# A minibinder against the aminoglycoside nucleotidyltransferase ANT(2'')-Ia

ANT(2'')-Ia is a bacterial enzyme that confers antibiotic resistance by attaching a nucleotide to aminoglycosides such as gentamicin. The site studied here had two main parts: a loop bearing tryptophans and threonines, and an acidic cleft bordered by tyrosines.

Target sequence: MNDLHLALLGSLLRAADRRRLPLWIGGGWAIDARLGRITRPHDDLDLTFPGERRAEFEEMITELGGQVGEETDYGFLAEVRGVLLDCEPAWWTGHAYEVTGAPRGACPEQAEGQLGDLRLRCSSWEAVAWDYLYYGDEVPVSQWPAKHHHSYALVRAALGDEAMERLRVAFSAHRTP

Starting binder, 75 residues: MSLSELIKYYRENGVSDSEIYLILIFLLIREGFSPESIFREIAAAAKSEGQDISKEEFEKLYKIAIKSRRYRLDR

The predicted pose of the binder on its target:
Amino acid sequence: MNDLHLALLGSLLRAADRRRLPLWIGGGWAIDARLGRITRPHDDLDLTFPGERRAEFEEMITELGGQVGEETDYGFLAEVRGVLLDCEPAWWTGHAYEVTGAPRGACPEQAEGQLGDLRLRCSSWEAVAWDYLYYGDEVPVSQWPAKHHHSYALVRAALGDEAMERLRVAFSAHRTP
Amino acid sequence: MSLSELIKYYRENGVSDSEIYLILIFLLIREGFSPESIFREIAAAAKSEGQDISKEEFEKLYKIAIKSRRYRLDR
């Protein structure tokens, strides 16, 4: 499973590089990339793409033999070589790409992650943590699968208590404008 | 980049006006602006680009922005 995801990720990054299309890996793969090691099995690839270049990104997916699927609340699903892609747009602000509803700096320009020989752009720790804060609003922590407990613990360890508390405060303000 | 410049940029890239305004609302909520301030800023920027956004339209988009749930976790 992970070997197929890594091989596909390499293909996606090469195709995106040929198009000068920045992509960011998100979710559990972003955690692993930032830590420089695979921490658990993963079931999909979470990708962030430039929203104004969506048609080009979809063309890239098709070029790799994939198929664009359903719209989601935040983006769309696709499948390439049996691997689910969970795609969300980021939007150019004049100086950086940002994900709407996420903390500032969700899409760092620099490739800050490493997986084997792959050096890659990935979601910020804060953006990944933000996804867990939303998840906690929808699903009681007692009902979380083990993989989410594991991954969230890694995120909290990377950010530290002070940064996590600042993030929780910002999240509360965001949810109650 | 100013809000009017962002509106122009996105329109040139084929993004619909409603989606543009929704993106701007998200960005300004994150900065801590009140709904009244957000409307004034977006309306002024839209007008500078030859458009009008009604308060009714803004309020619909603002409700979407504050009730949107966004998370993406591994399946």
């Amino acid at each position: 499973m992970n070997d197929l995801h890594l091989a596909l990720l390499g293909s996606l990054l090469r195709a995106a590089d040929r198009r000068r299309l920045p992509l960011w890996i998100g979710g559990g793969w972003a955690i692993d990339a930032r830590l420089g090691r695979i921490t658990r099995p993963h079931d999909d690839l979470d990708l962030t793409f430039p929203g104004e270049r969506r048609a080009e990104f979809e063309e890239m997916i098709t070029e790799l033999g994939g198929q664009v699927g359903e719209e989601t609340d935040y983006g769309f699903l696709a499948e390439v070589r049996g691997v689910l892609l969970d795609c969300e747009p980021a939007w150019w602000t004049g100086h950086a790409y940002e994900v709407t509803g996420a903390p500032r700096g969700a899409c760092p320009e620099q490739a800050e992650g490493q997986l084997g020989d792959l050096r890659l752009r990935c979601s910020s720790w804060e953006a990944v943590a933000w996804d867990y804060l939303y998840y906690g609003d929808e699903v009681p922590v007692s009902q979380w699968p083990a993989k989410h407990h594991h991954s969230y613990a890694l995120v909290r360890a990377a950010l530290g208590d002070e940064a996590m508390e600042r993030l929780r405060v910002a999240f509360s303000a965001h949810r109650t404008p | 980049m100013s809000l009017s410049e962002l509106i122009k940029y996105y329109r040139e890239n084929g993004v619909s006006d409603s989606e543009i305004y929704l993106i701007l609302i998200f960005l300004l909520i994150r900065e801590g602006f009140s709904p009244e301030s957000i409307f004034r800023e977006i309306a002024a920027a839209a007008k500078s680009e030859g458009q009008d956004i009604s308060k009714e339209e803004f309020e619909k988009l603002y409700k979407i922005a504050i009730k949107s749930r966004r998370y993406r976790l591994d399946r």

Every structure and outcome here was computed rather than measured, so each statement about binding is a prediction based on the score of a modeled interface.

In the starting model, binder helices 1 and 2 lay against the target loop running from W91 to R104. The binder's tail, R69 to R75, reached into the cleft around target D46, D86, E88 and Y135. Each round mutated the running best and was compared with it.

## Helix 2 and the tail

Round 1 made F26L in helix 2 and left the score about level. The phenylalanine had rested on target T100 and G101, whereas leucine reached only T100. Binder L27 and R30 picked up nearby contacts while E19 lost target W91, so gains and losses may have canceled. The starting design remained the running best.

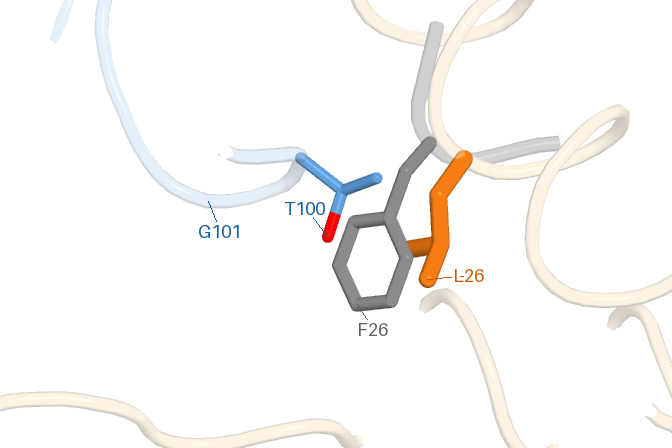
F26L is shown beside target T100 and G101, with the old side chain gray, the new one orange and target residues blue. Dashes in these pictures mark polar contacts in a single prediction; the discussion ignores those that don't recur across predictions.

L73V, in the tail, made no appreciable difference in round 2 and was not kept. Valine occupied the same pocket as leucine, among target D131, Y132, Y135 and H148, and added a backbone hydrogen bond to H148. A shorter aliphatic group apparently served equally well.

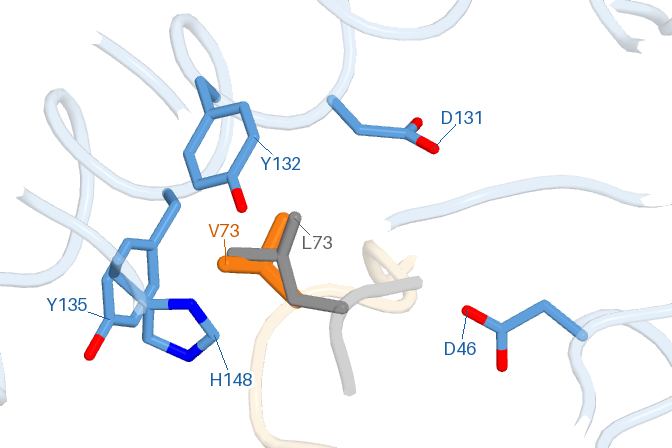
L73V is shown with target D46, D131, Y132, Y135 and H148.

In round 3, E31K in helix 2 was predicted to weaken binding greatly and was discarded. The glutamate had formed a salt bridge with target R104, and the mutant could not be placed reliably on the target. Lysine probably turned an attraction into a repulsion.

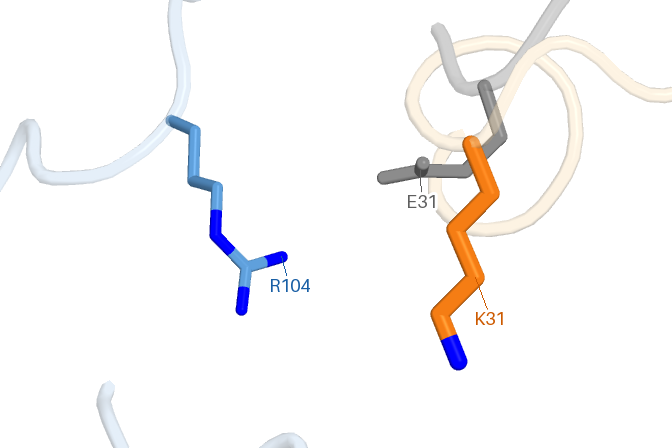
E31K is shown with target R104.

## Helix 4 and the tail

Round 4 tried Y62L in helix 4, which was neither superior nor inferior by the score. Tyrosine had only grazed target P177. Leucine made no lasting contact, and binder I29 met the proline instead. This peripheral position seemed to contribute little, and the tyrosine stayed.

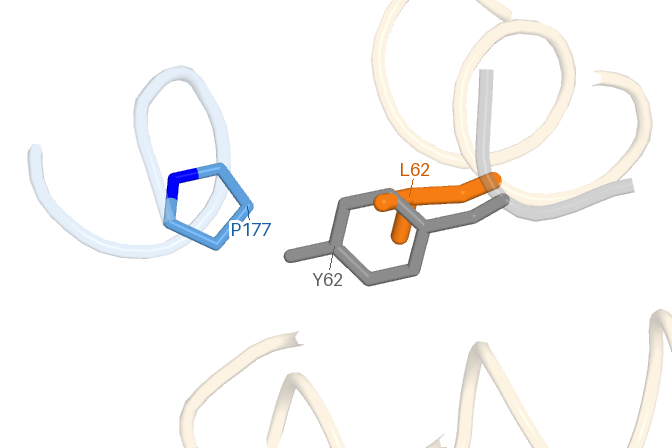
Y62L is shown with target P177.

R69K, at the start of the tail, left predicted binding essentially unchanged in round 5 and was not adopted. Arginine had lain against target E138, while lysine sat near the like charge of target R175. That looked less favorable, and the contacts did not explain why it cost nothing.

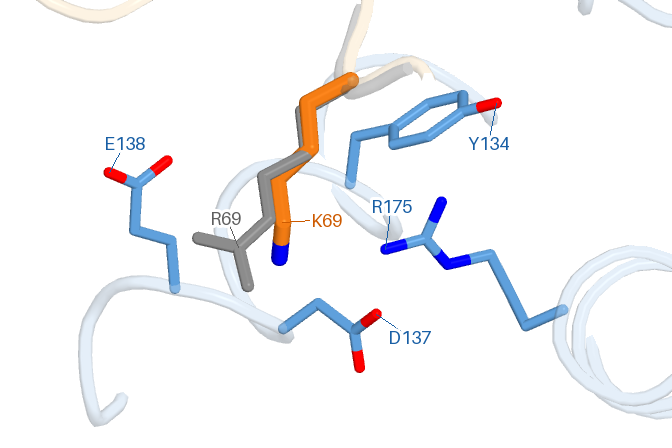
R69K is shown with target Y134, D137, E138 and R175.

Round 6 introduced L73E, again with about the same score. Glutamate left the pocket that leucine had filled and only brushed target D44, D46 and D86. The tail rearranged: binder D74 hydrogen-bonded to target Y132, binder R75 engaged target D43 and D44, and binder Y71 lost target E138. The new contacts may have compensated for the vacated pocket, but leucine was retained.

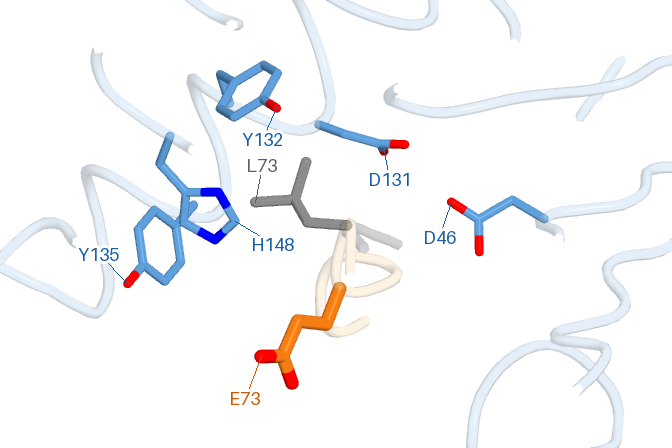
L73E is shown with target D46, D131, Y132, Y135 and H148.

Round 7 combined E31Q in helix 2 with R69Y and R75H in the tail, and the result was far inferior by the score. No trustworthy pose emerged. The original residues had supplied a salt bridge to target R104, packing against target E138 and a salt bridge to target D86, respectively. Removing these charges together plausibly undermined both parts of the interface, though no single mutation could be blamed. All were dropped.

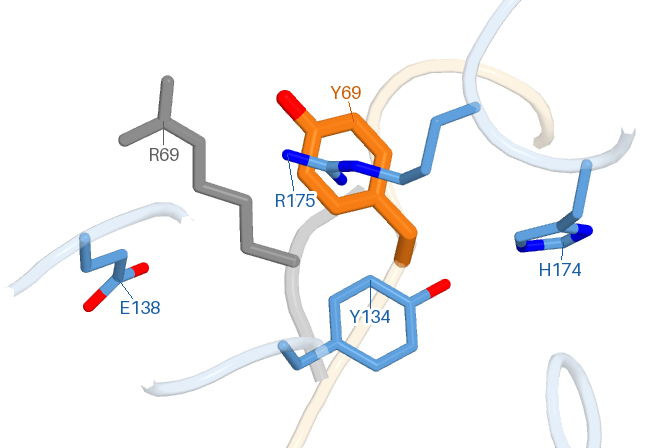
R69Y is shown with target Y134, E138, H174 and R175.

## The helices at target T93, and the cleft

L6M in helix 1 was predicted to strengthen binding in round 8, and it entered the running best. Both leucine and methionine packed against target T93, and elsewhere binder I66 lost target P177. The flexible methionine may have fitted the threonine more closely, but the contacts offered no clear explanation.

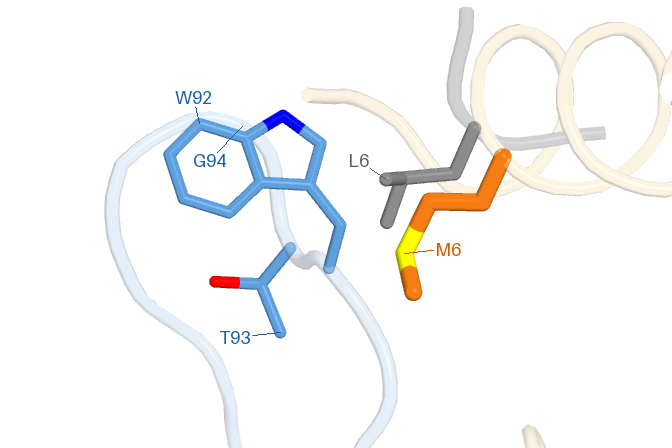
L6M is shown with target W92, T93 and G94.

Round 9 brought together L27M in helix 2 and Y71I and L73Y in the tail, with a steep fall in predicted binding. Binder L27 had by then only skimmed target E98, but Y71 had lain against target D131, Y134, Y135 and E138, and L73 had filled the adjoining pocket. The mutant had no dependable pose and was set aside. Reshaping two closely packed tail residues at once may have been too disruptive.

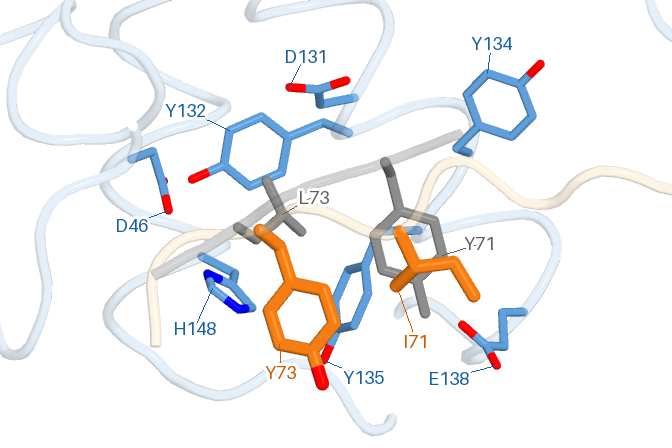
L73Y and Y71I are shown with target D46, D131, Y132, Y134, Y135, E138 and H148.

L27F, tested in round 10, was superior by the score and was carried forward. Where leucine had scarcely reached target E98, phenylalanine spread across W91, T93, E98 and T100. Binder M1 also gained target W92, and R30 hydrogen-bonded to the backbone of target A102. The broad ring probably filled space left empty between helix 2 and the loop, covering tryptophan and threonine surfaces that suit a nonpolar partner.

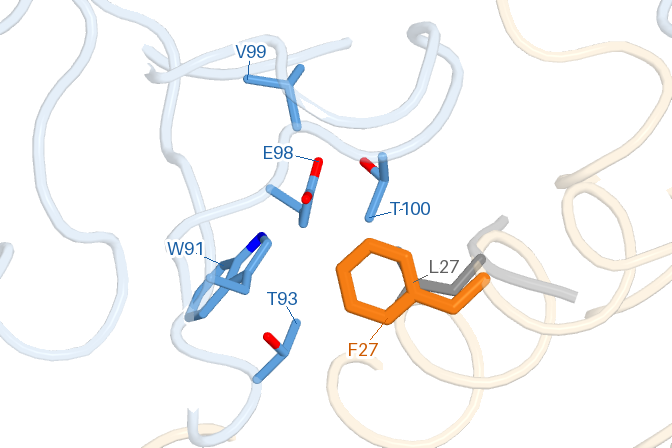
L27F is shown with target W91, T93, E98, V99 and T100.

Round 11 tested L73Y alone, and it was predicted to weaken binding. Tyrosine kept target Y135 but lost leucine's contacts with D131, Y132 and H148, so leucine stayed. Since valine and even glutamate had been tolerated, lost packing alone seemed an insufficient explanation. The bulky, rigid ring may have been harder for the tail to accommodate.

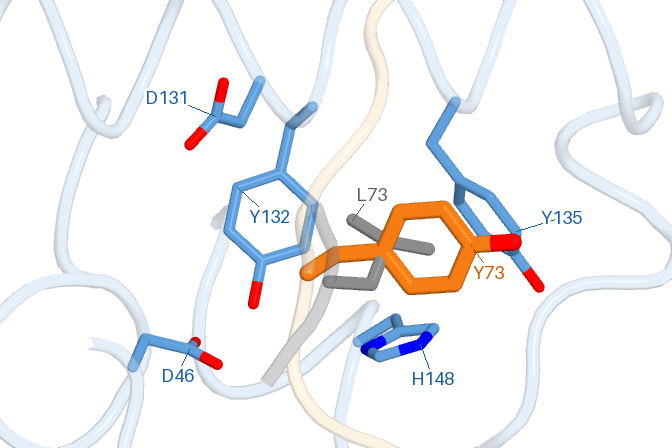
L73Y is shown with target D46, D131, Y132, Y135 and H148.

## The target loop from W91 to T100

In round 12, F26G proved superior by the score and joined the running best. Phenylalanine had packed on target T100, which glycine hardly touched. Binder R30 gained a hydrogen bond to the backbone of target V99, while I23 lost target T100 and R69 lost target E138. Glycine usually destabilizes a helix, but with F27 now alongside, removing the ring may have let helix 2 settle against the loop. The earlier neutral result with leucine also suggested that this ring was dispensable.

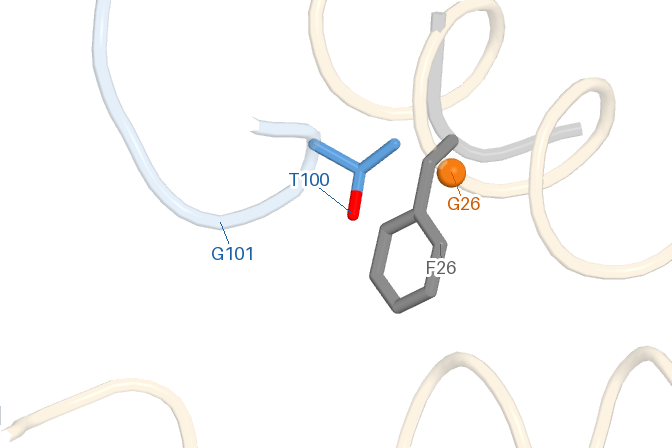
F26G is shown with target T100 and G101.

V15I, in the loop between helices 1 and 2, had no clear effect on the score in round 13. Isoleucine packed against target W91, which valine had barely reached. The extra contact was evidently too modest to matter, and the mutation was not kept.

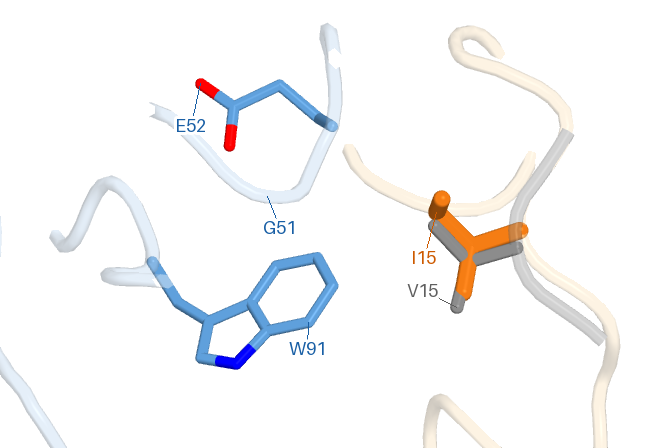
V15I is shown with target G51, E52 and W91.

## Helix 2 and the rim of the cleft

Round 14 made G26F and F27R in helix 2 together with Y71R in the tail, and was predicted to weaken binding severely. The mutant yielded no credible pose and was rejected. It restored bulk beside target T100, replaced the ring covering target W91 and T93 with a charged chain, and removed the tyrosine lying on target Y134 and Y135. Losing F27 was a plausible cause, but the effects could not be separated.

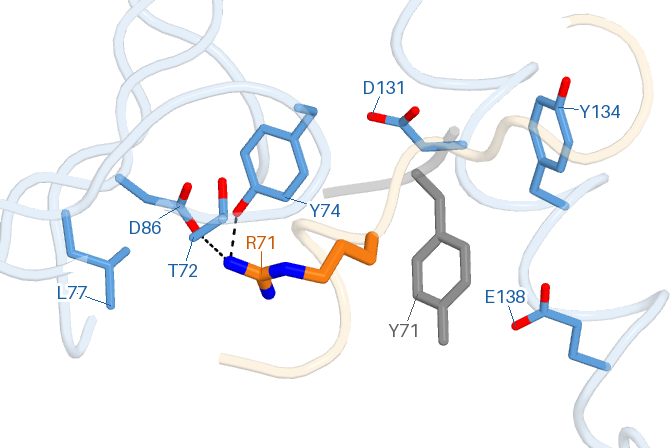
Y71R is shown with target T72, Y74, L77, D86, D131, Y134 and E138.

Round 15 combined L22F in helix 2 with Y71Q and D74M in the tail. The design was superior by the score and became the running best. Binder position 22 made no steady target contact before or after. Glutamine gave up the tyrosine's packing and only lightly touched target D73 and Y74.

Binder D74 had formed a salt bridge with target R40 and a backbone hydrogen bond to target K147, but had sat near the like charges of target D44 and D46. Methionine instead packed on target Y135 and V139. Binder S68, R69 and R70 gained hydrogen bonds to target D73, while binder R72 lost its hydrogen bond to target T48 and its packing on E88. Relief of repulsion and a reseated tail could explain the gain, although no mutation was tested alone.

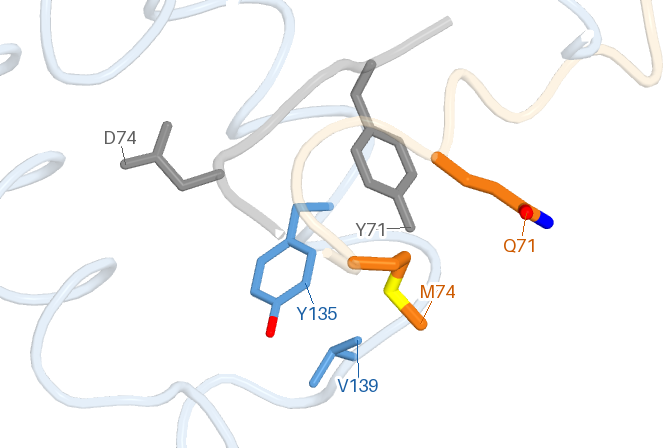
D74M and Y71Q are shown with target Y135 and V139, with the old binder laid onto the new pose.

E31Q by itself, in round 16, was inferior by the score and was not retained. Glutamine lost the salt bridge to target R104 and found no stable replacement. Binder R30 also lost its packing on R104, and R70 its hydrogen bond to the backbone of target G101. Together with the larger penalty for lysine, this suggested that the negative charge itself mattered.

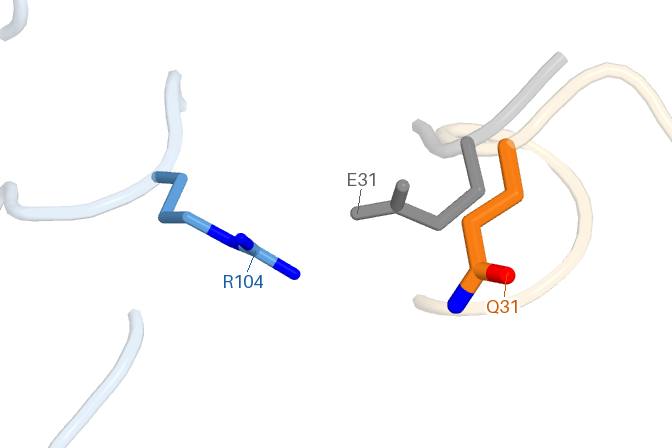
E31Q is shown with target R104.

## The complex as a whole

The overall best was the round 15 design, carrying L6M, L22F, F26G, L27F, Y71Q and D74M. It was far superior to the start by the score, and its interface was predicted with confidence.

Final sequence: MSLSEMIKYYRENGVSDSEIYFILIGFLIREGFSPESIFREIAAAAKSEGQDISKEEFEKLYKIAIKSRRQRLMR

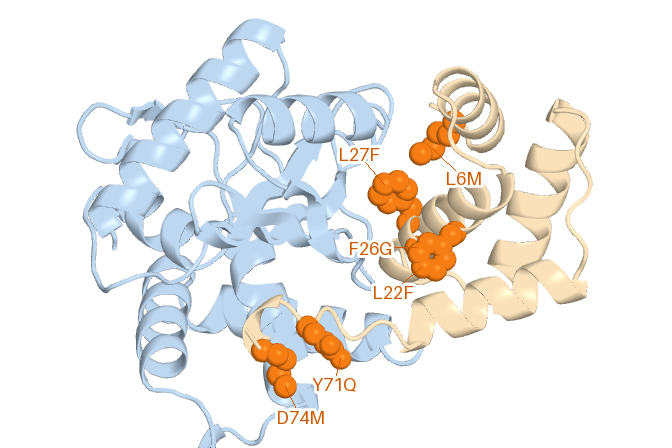
The whole final complex is shown with the target pale blue, the binder pale orange and the side chains that differ from the start as orange spheres.

## What the target wanted from a binder

Along the target loop, the predictions favored methionine at binder position 6 against T93, an aromatic ring at 27 across W91, T93, E98 and T100, and glycine at 26 beside that ring. They favored a negative charge at 31 facing target R104. Binder Y9, Y10 and R30 supplied further packing and polar contacts, though they were never varied.

In the cleft, the best model paired binder R70, R72 and R75 with the target's carboxylates, including D46, D86, E88 and D131, although none of these arginines was tested alone. A compact aliphatic residue suited binder position 73, where glutamate was also tolerated. Methionine at 74, lying on target Y135 and V139, was favored as part of a combination with Q71 and F22. The substitutions tried singly at 15, 62 and 69 mattered little.

The predictions argued against a neutral or positive residue at binder position 31 and against tyrosine at 73. They also disfavored the combinations that removed several charged partners or replaced well-packed side chains in both parts of the interface at once.